# Side-chain preferences of a nanobody against a Fido domain protein

The target is a Fido domain-containing protein from Lactobacillales, possibly represented here by a single domain. Its site combines a helical surface with neighbouring strands and loops.

Target sequence: MNFLTENNLITINAYLIQRYSPGEDVGVKVPEALDMTVNSVHTSLFGEEMYPTLFDKSAVLFINLIKKHCFYNANKRTAYHALATFLQMNNYEILLETDDAVEFCVMVATWDDEFDILKKKVRNTIKDNSKALDV

Starting nanobody (VHH): QVQLVESGGGLVQPGRSLRLSCAASGYNSFSYKMAWYRQAPGKQRELVASITTFGIANYADSVKGRFTISRDNGKNTVYLQMNSLKPEDTAVYYCNVKGRNYWGQGTQVTVSS

Modelled complex:
């Protein structure tokens, strides 16, 4: 399984700001949050991975990029494109139309209930809307 | 209509370099994983290199360290820099959108003395 680095996320954020909102500030607002976000997909408890599948890891990455506000700007857009890139690196493609992708980001950003419920909902949404790519 | 147009092929001596380009039209390649394939006479088409939307590349073992895939999303163009070319690299090279049946016409690369 192939993983995104902090530099990959910084590059994605900078590109998206330049393309979609070139007047907004580029940069990492909360470096500790970015570090934790990249490492949280590897979290283990009692020798077992908390996020064992590609889709489990995808969900926690996506949620944390939206909610932890690692960047000054474009946090939701960066989260979605990071998700899409992570899936591409692992030979999957997410198939959400633009309006559905926006709605998905907003649902995560506005979620204020149990984290475990959100995580399962996000994982299932990613899984149900992704297809495997041939190698 | 979706069109992929490969260019930059030619006849070169062993050890020389070529740079291939793939221009996409009628299709925004920004959201998609892109790939270069090659097909030698009498052989099946094989994956050479692939690249994600934001530039993360993967290579076939036979070309690692010699070939570099890149993309310019602003120009909707994918490149293959081919260094230290060998006779075994002789093939028609094709650009492709991964997971889609969109292929160009190919560009011939011939490596010979």
């Amino acid at each position: 399984m192939n993983f995104l680095t902090e530099n990959n996320l910084i590059t994605i954020n900078a590109y998206l700001i330049q393309r979609y909102s070139p007047g907004e500030d580029v940069g990492v607002k909360v470096p500790e949050a970015l570090d934790m976000t990249v490492n949280s997909v590897h979290t283990s408890l009692f020798g077992e991975e908390m996020y064992p599948t590609l889709f489990d890891k995808s969900a926690v990455l996506f949620i944390n990029l939206i909610k932890k506000h690692c960047f000054y700007n474009a946090n939701k857009r960066t989260a979605y494109h990071a998700l899409a890139t992570f899936l591409q690196m692992n030979n999957y493609e997410i198939l959400l139309e633009t309006d559905d992708a926006v709605e998905f980001c907003v649902m995560v950003a506005t979620w204020d209930d149990e984290f475990d419920i959100l995580k399962k909902k996000v994982r299932n949404t990613i899984k149900d809307n992704s297809k495997a790519l041939d190698v | 209509q979706v069109q992929l147009v490969e260019s930059g092929g030619g006849l070169v001596q062993p050890g020389r370099s070529l740079r291939l380009s793939c221009a996409a039209s009628g299709y925004n390649s920004f959201s998609y994983k892109m790939a270069w394939y090659r097909q030698a006479p009498g052989k099946q088409r094989e994956l050479v290199a692939s690249i994600t939307t934001f530039g993360i590349a993967n290579y076939a073992d036979s070309v690692k360290g010699r070939f570099t895939i890149s993309r310019d999303n602003g120009k909707n163009t994918v490149y293959l820099q081919m260094n230290s070319l060998k006779p075994e690299d002789t093939a028609v090279y094709y650009c492709n959108v991964k997971g889609r049946n969109y292929w160009g016409q190919g560009t011939q690369v011939t490596v010979s003395s």

Numbering is sequential along each chain and follows no antibody scheme. All structures and outcomes here come from computation rather than measurement.

Initially, binder Phe54 rests against target Ile12, Tyr15, Leu16 and His81, while binder Ser31, Lys33 and Thr53 hydrogen-bond to target Gln88. Each variant carries substitutions in the parent, meaning the best nanobody so far.

## Contacts across the three binding loops

Changing serine 31 to isoleucine, tyrosine 32 to proline and arginine 100 to glutamate makes predicted affinity much lower. No reliable pose emerges. Binder Arg100 forms a salt bridge with target Glu93 in the parent, so charge reversal may cause repulsion, although the other substitutions could equally distort CDR1.

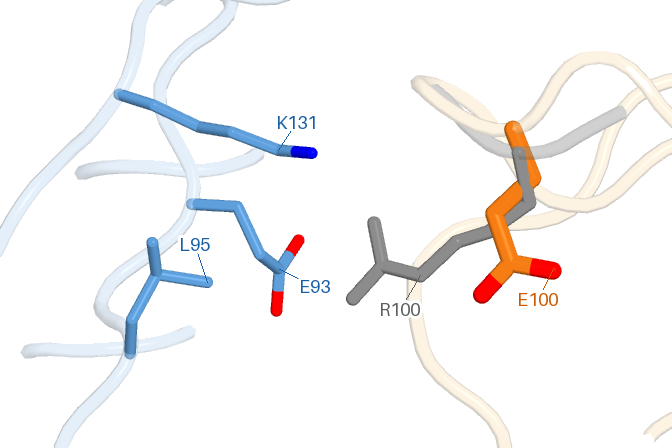
Arginine 100 to glutamate near target Glu93 and Lys131, with the old side chain gray, the new one orange and target residues blue. In every panel, a dashed line is a polar contact in that particular model; the text counts only contacts that most of the models share.

With tyrosine 32 to phenylalanine, threonine 53 to asparagine and phenylalanine 54 to tyrosine, predicted affinity is essentially unchanged, and the parent stays. Binder Phe32 only grazes target Glu93. The asparagine trades one hydrogen bond to target Gln88 for one to Thr85, while the new tyrosine hydrogen-bonds to target His81 but loses Leu16. These gains and losses may cancel.

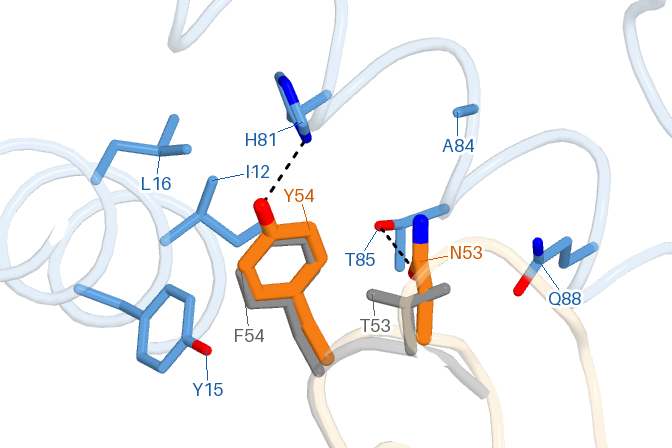
Phenylalanine 54 to tyrosine and threonine 53 to asparagine, near target His81, Thr85 and Gln88.

The substitution of isoleucine 56 to leucine gives a variant predicted to bind more weakly. Isoleucine lies against target Met89, whereas leucine cannot be placed with confidence. Both are hydrophobic and equal in size, which suggests that the position of the branch matters.

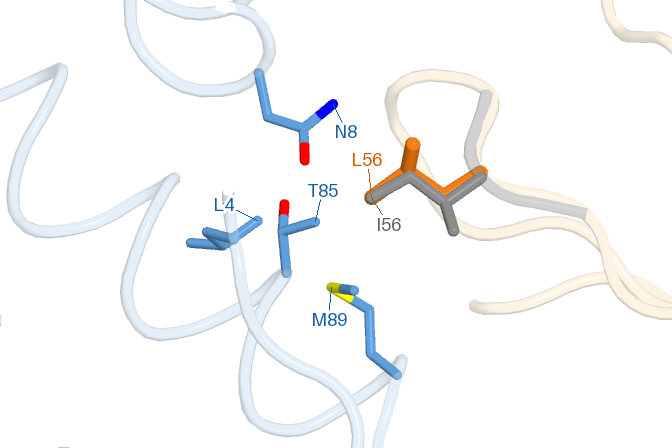
Isoleucine 56 to leucine beside target Asn8 and Met89.

A variant combining phenylalanine 30 to aspartate with tyrosine 32 to phenylalanine is expected to be a much weaker binder. Its pose is uncertain. Binder Phe32 appeared earlier without net harm, so suspicion falls on exchanging the ring that contacts target Tyr15 and Arg19 for a small, charged group.

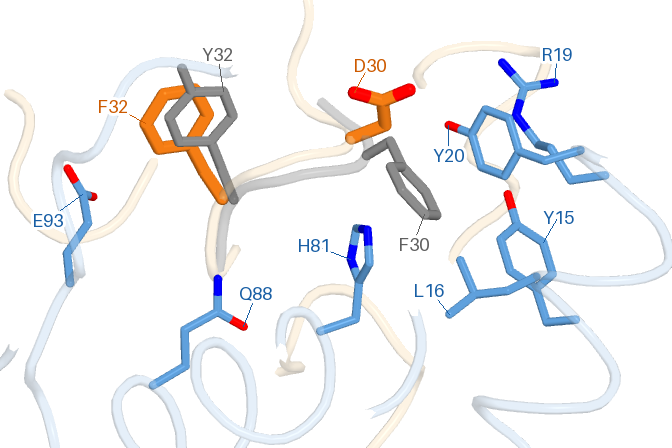
Phenylalanine 30 to aspartate and tyrosine 32 to phenylalanine, near target Tyr15, Arg19 and Glu93.

On changing glycine 99 to tyrosine, the modelled interface deteriorates. Glycine only brushes target Lys131 and Leu133, and the variant has no dependable pose to explain the decline. CDR3 may need the flexibility or small size of glycine.

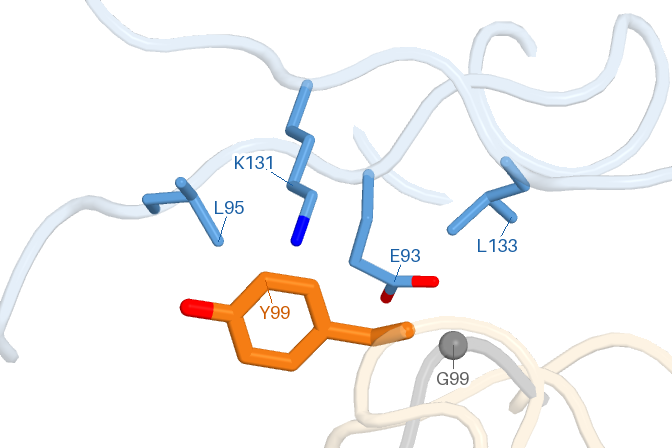
Glycine 99 to tyrosine near target Lys131 and Leu133.

## The helical face

Predicted affinity is much lower with lysine 33 to arginine and phenylalanine 54 to tryptophan. The lysine hydrogen-bonds to target Asn91 and the Gln88 backbone, and the phenylalanine covers a largely hydrophobic patch. Either larger replacement might spoil that fit, but their contacts remain unresolved.

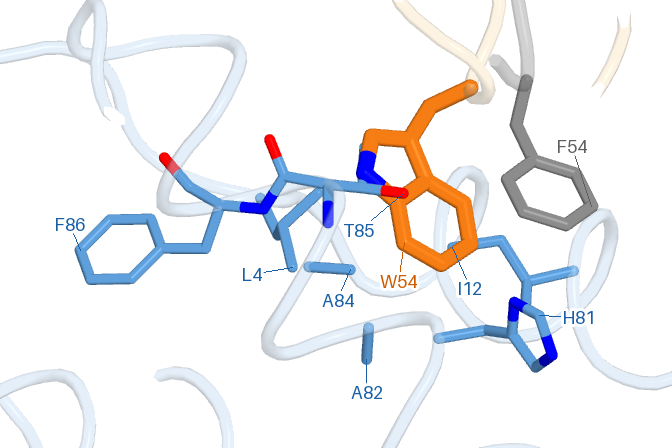
Phenylalanine 54 to tryptophan, laid onto the parent's pose near target Ile12, His81 and Thr85.

The variant carrying phenylalanine 54 to valine and isoleucine 56 to valine is predicted to bind much more weakly. It has no trustworthy pose. Valine keeps the hydrophobic character but may be too short to reach the surfaces around target Tyr15 and Met89.

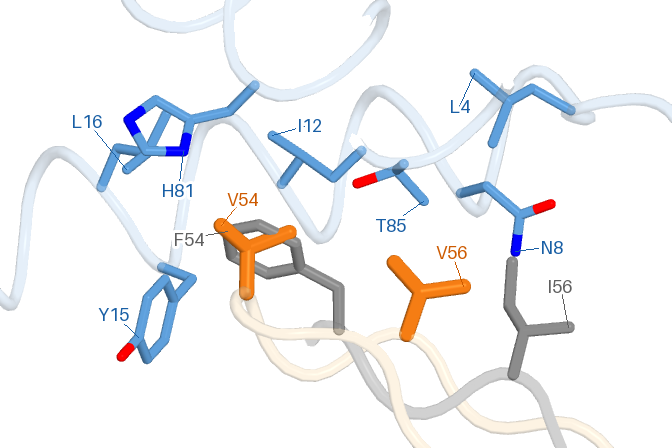
Phenylalanine 54 to valine and isoleucine 56 to valine, near target Asn8, Ile12 and Tyr15.

With phenylalanine 30 to alanine and phenylalanine 54 to isoleucine, the modelled interface deteriorates sharply. Both original rings touch target Tyr15. The new arrangement is uncertain, but smaller aliphatic groups probably cannot replace their broad packing surfaces.

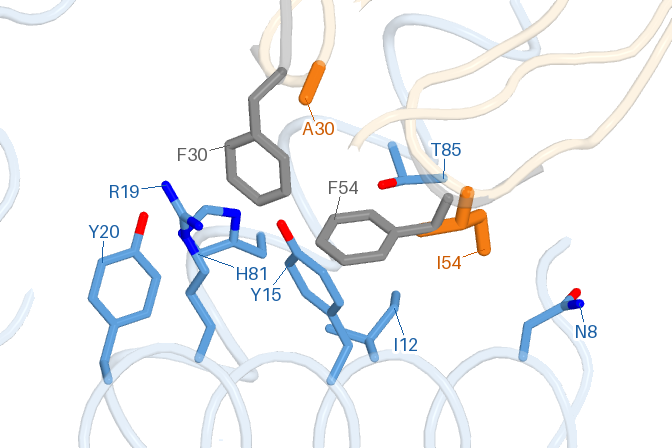
Phenylalanine 54 to isoleucine and phenylalanine 30 to alanine, near target Ile12, Tyr15 and Arg19.

Changing phenylalanine 30 to serine alone lowers predicted affinity and leaves the pose in doubt. In this parent, the ring's contact with target Tyr15 and Arg19 appears useful, and a small polar side chain is unlikely to reproduce it.

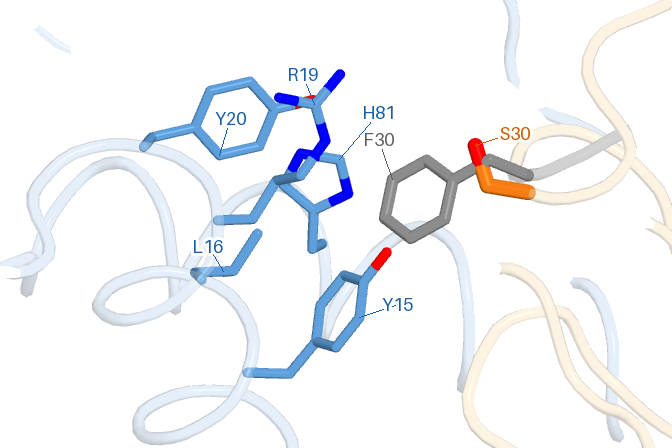
Phenylalanine 30 to serine beside target Tyr15 and Arg19.

Together, threonine 52 to tyrosine, isoleucine 56 to leucine and arginine 100 to proline are expected to give a much weaker binder. No clear pose results. The substitutions alter both residues touching target Met89 and remove the charge that pairs with target Glu93, so several causes are plausible.

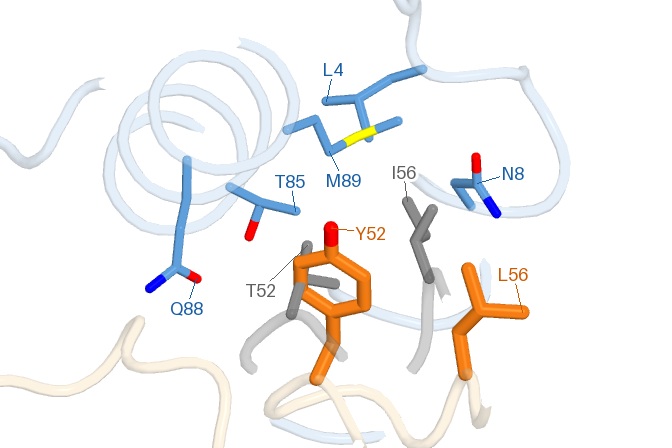
Threonine 52 to tyrosine and isoleucine 56 to leucine, near target Gln88 and Met89.

For asparagine 28 to histidine, serine 31 to asparagine and phenylalanine 54 to leucine, predicted affinity is far lower. In the parent, Asn28 scarcely reaches target Arg19, and Ser31 bonds through its backbone. Losing the ring at position 54 is therefore the likeliest cause, though it is not isolated and the new contacts are unknown.

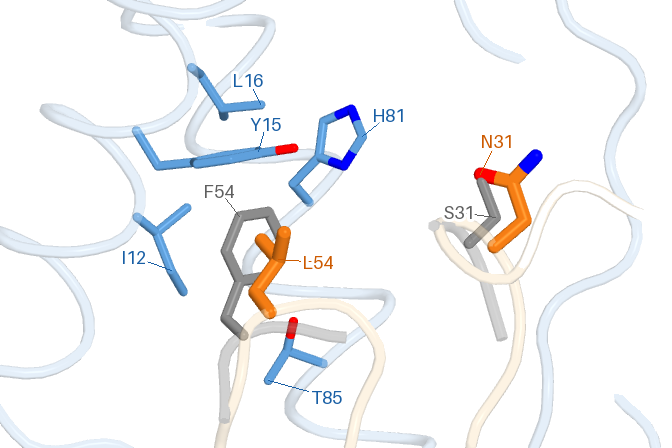
Phenylalanine 54 to leucine and serine 31 to asparagine, with target Ile12, Tyr15 and His81.

With only threonine 52 to tyrosine, the nanobody is predicted to bind much more weakly. Threonine fits against target Gln88 and Met89, whereas the variant cannot be positioned reliably. A bulky ring probably crowds this spot, which could also account for much of the earlier loss involving binder Tyr52.

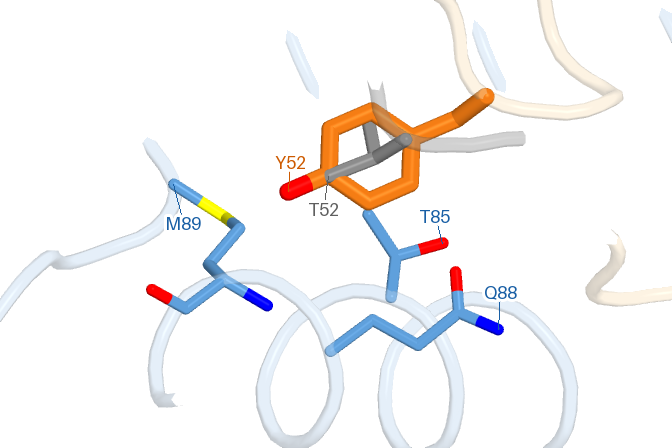
Threonine 52 to tyrosine beside target Thr85, Gln88 and Met89.

## The target's C-terminal segment and the surrounding site

The variant with lysine 98 to valine is predicted to bind more tightly and becomes the parent. Lysine hydrogen-bonds to the backbone of target Asp134, while valine nestles against the flanking Leu133 and Val135. A compact nonpolar group seems to suit these hydrophobic neighbours better than a flexible, charged one.

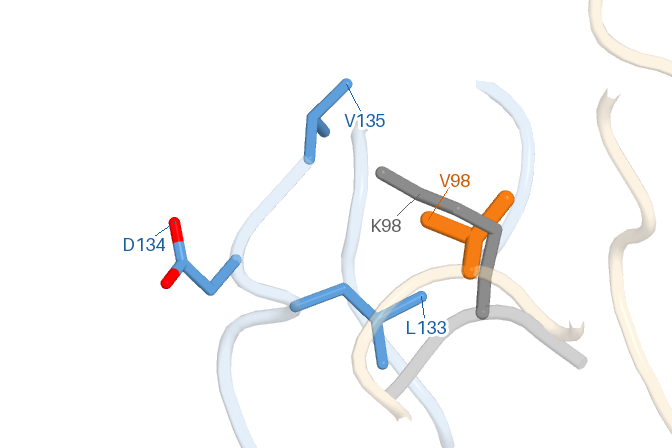
Lysine 98 to valine beside target Leu133, Asp134 and Val135.

After phenylalanine 30 to tryptophan, tyrosine 32 to tryptophan and arginine 100 to proline, the modelled interface deteriorates greatly. In this parent, Phe30 touches target Tyr15, Arg19 and His81, and the other two residues engage target Glu93. Added bulk, a lost salt bridge or a constrained backbone could each contribute, and no firm pose distinguishes them.

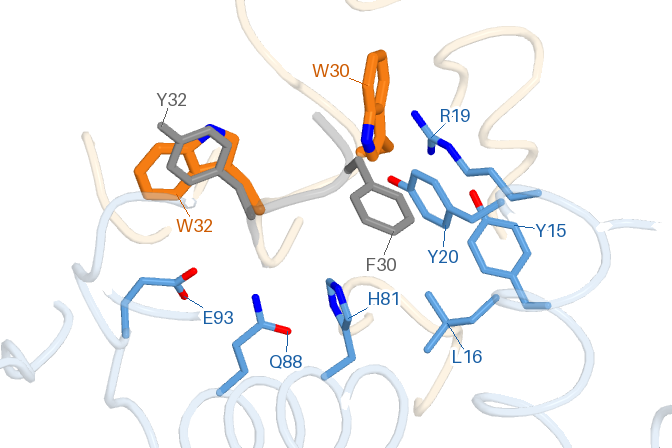
Phenylalanine 30 to tryptophan and tyrosine 32 to tryptophan, near target Tyr15, Arg19 and Glu93.

With threonine 52 to valine and asparagine 58 to aspartate, predicted affinity is higher, and both are carried forward. Valine keeps contact with target Gln88 and Met89, though not Thr85. It resembles threonine in shape but lacks the hydroxyl, which may suit the methionine. Binder position 58 makes no persistent target contact before or after, yet neither substitution can be credited alone.

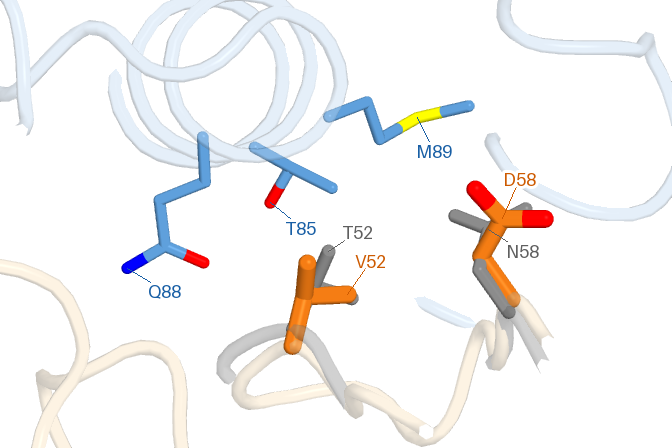
Threonine 52 to valine and asparagine 58 to aspartate, with target Thr85, Gln88 and Met89.

A variant bearing phenylalanine 30 to serine, tyrosine 32 to lysine and arginine 100 to tyrosine is expected to be a stronger binder and becomes the parent. Binder Lys32 forms a salt bridge with target Glu93, which Tyr32 by now only skims. Binder Arg100 pairs with that glutamate but lies near the like charge of target Lys131, whereas neutral tyrosine packs against and hydrogen-bonds to both.

Binder Ser30 has no lasting target contact and was unfavourable alone. Its cost may be outweighed here, or reduced because the phenylalanine it replaces now touches only target Tyr15.

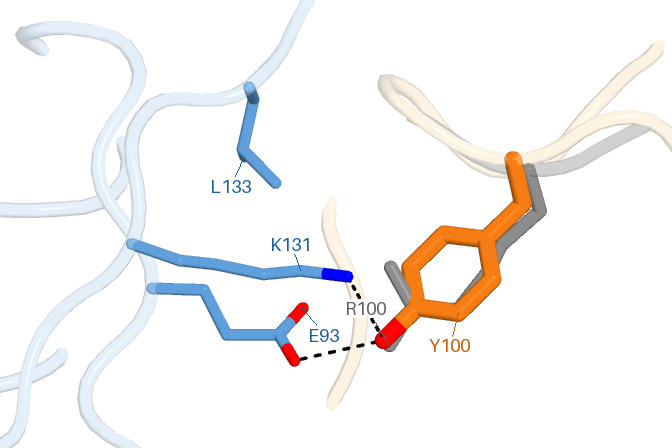
Arginine 100 to tyrosine beside target Glu93 and Lys131.

Combining phenylalanine 54 to leucine, isoleucine 56 to glutamate and valine 98 to tyrosine makes predicted affinity much lower. The original residues cover the target's Tyr15 patch, Asn8 and Met89, and Leu133 and Val135, respectively. The new pose is unreliable, but losing a ring, adding charge and adding bulk could each disrupt that packing.

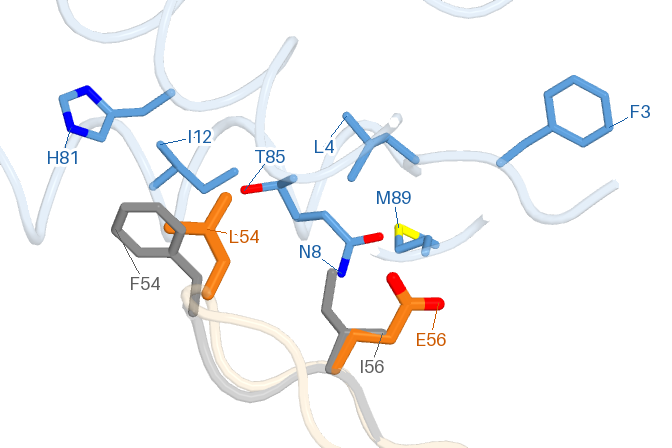
Phenylalanine 54 to leucine and isoleucine 56 to glutamate, laid onto the parent's pose near target Ile12, His81 and Met89.

With serine 31 to threonine and tyrosine 100 to arginine, the nanobody is predicted to bind more weakly. Threonine retains the backbone hydrogen bond to target Gln88. Arginine regains its salt bridge with target Glu93 but again approaches Lys131, so repulsion may contribute. Elsewhere, binder Lys32, Lys33 and Leu47 lose their packing against target Glu93, Gln88 and Val135, respectively, suggesting a wider shift.

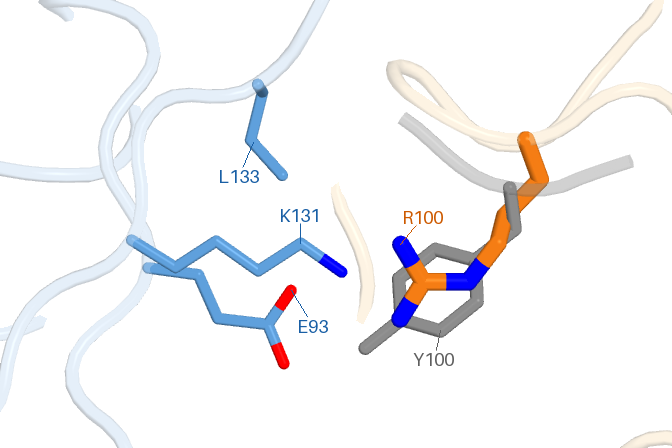
Tyrosine 100 to arginine beside target Glu93 and Lys131.

## The interface as a whole

The best design carries Ser30, Lys32, Val52, Asp58, Val98 and Tyr100. Its interface is modelled with confidence, and its predicted affinity is much higher than that of the starting nanobody.

Final sequence: QVQLVESGGGLVQPGRSLRLSCAASGYNSSSKKMAWYRQAPGKQRELVASIVTFGIADYADSVKGRFTISRDNGKNTVYLQMNSLKPEDTAVYYCNVVGYNYWGQGTQVTVSS

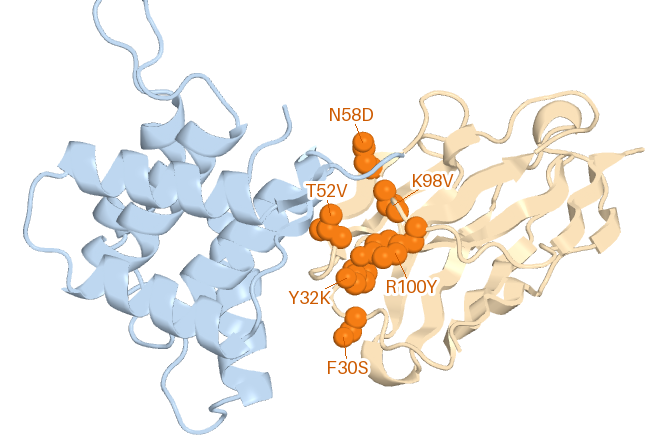
The final complex, with the target pale blue, the binder pale orange and side chains that differ from the start as orange spheres.

On the helical face, the predictions favour phenylalanine at binder position 54, with tyrosine apparently tolerated, and compact Val52 and Ile56 against target Met89. Binder Ser31, Lys33 and Thr53 supply hydrogen bonds around target Gln88.

At the target's C-terminus, they favour a small hydrophobic residue at binder position 98. Beside it, binder Gly99 makes a backbone hydrogen bond with target Asp134, and framework Leu47 touches target Val135. Near target Glu93 and Lys131, the preferred combination is a positive side chain at binder position 32 and a neutral, hydrogen-bonding aromatic at 100.

The predictions argue against tyrosine at binder positions 52 and 99, leucine at 56, and serine at 30 on its own. Aliphatic residues or tryptophan at 54, and glutamate or proline at 100, also appear best avoided, although that evidence comes only from combined substitutions.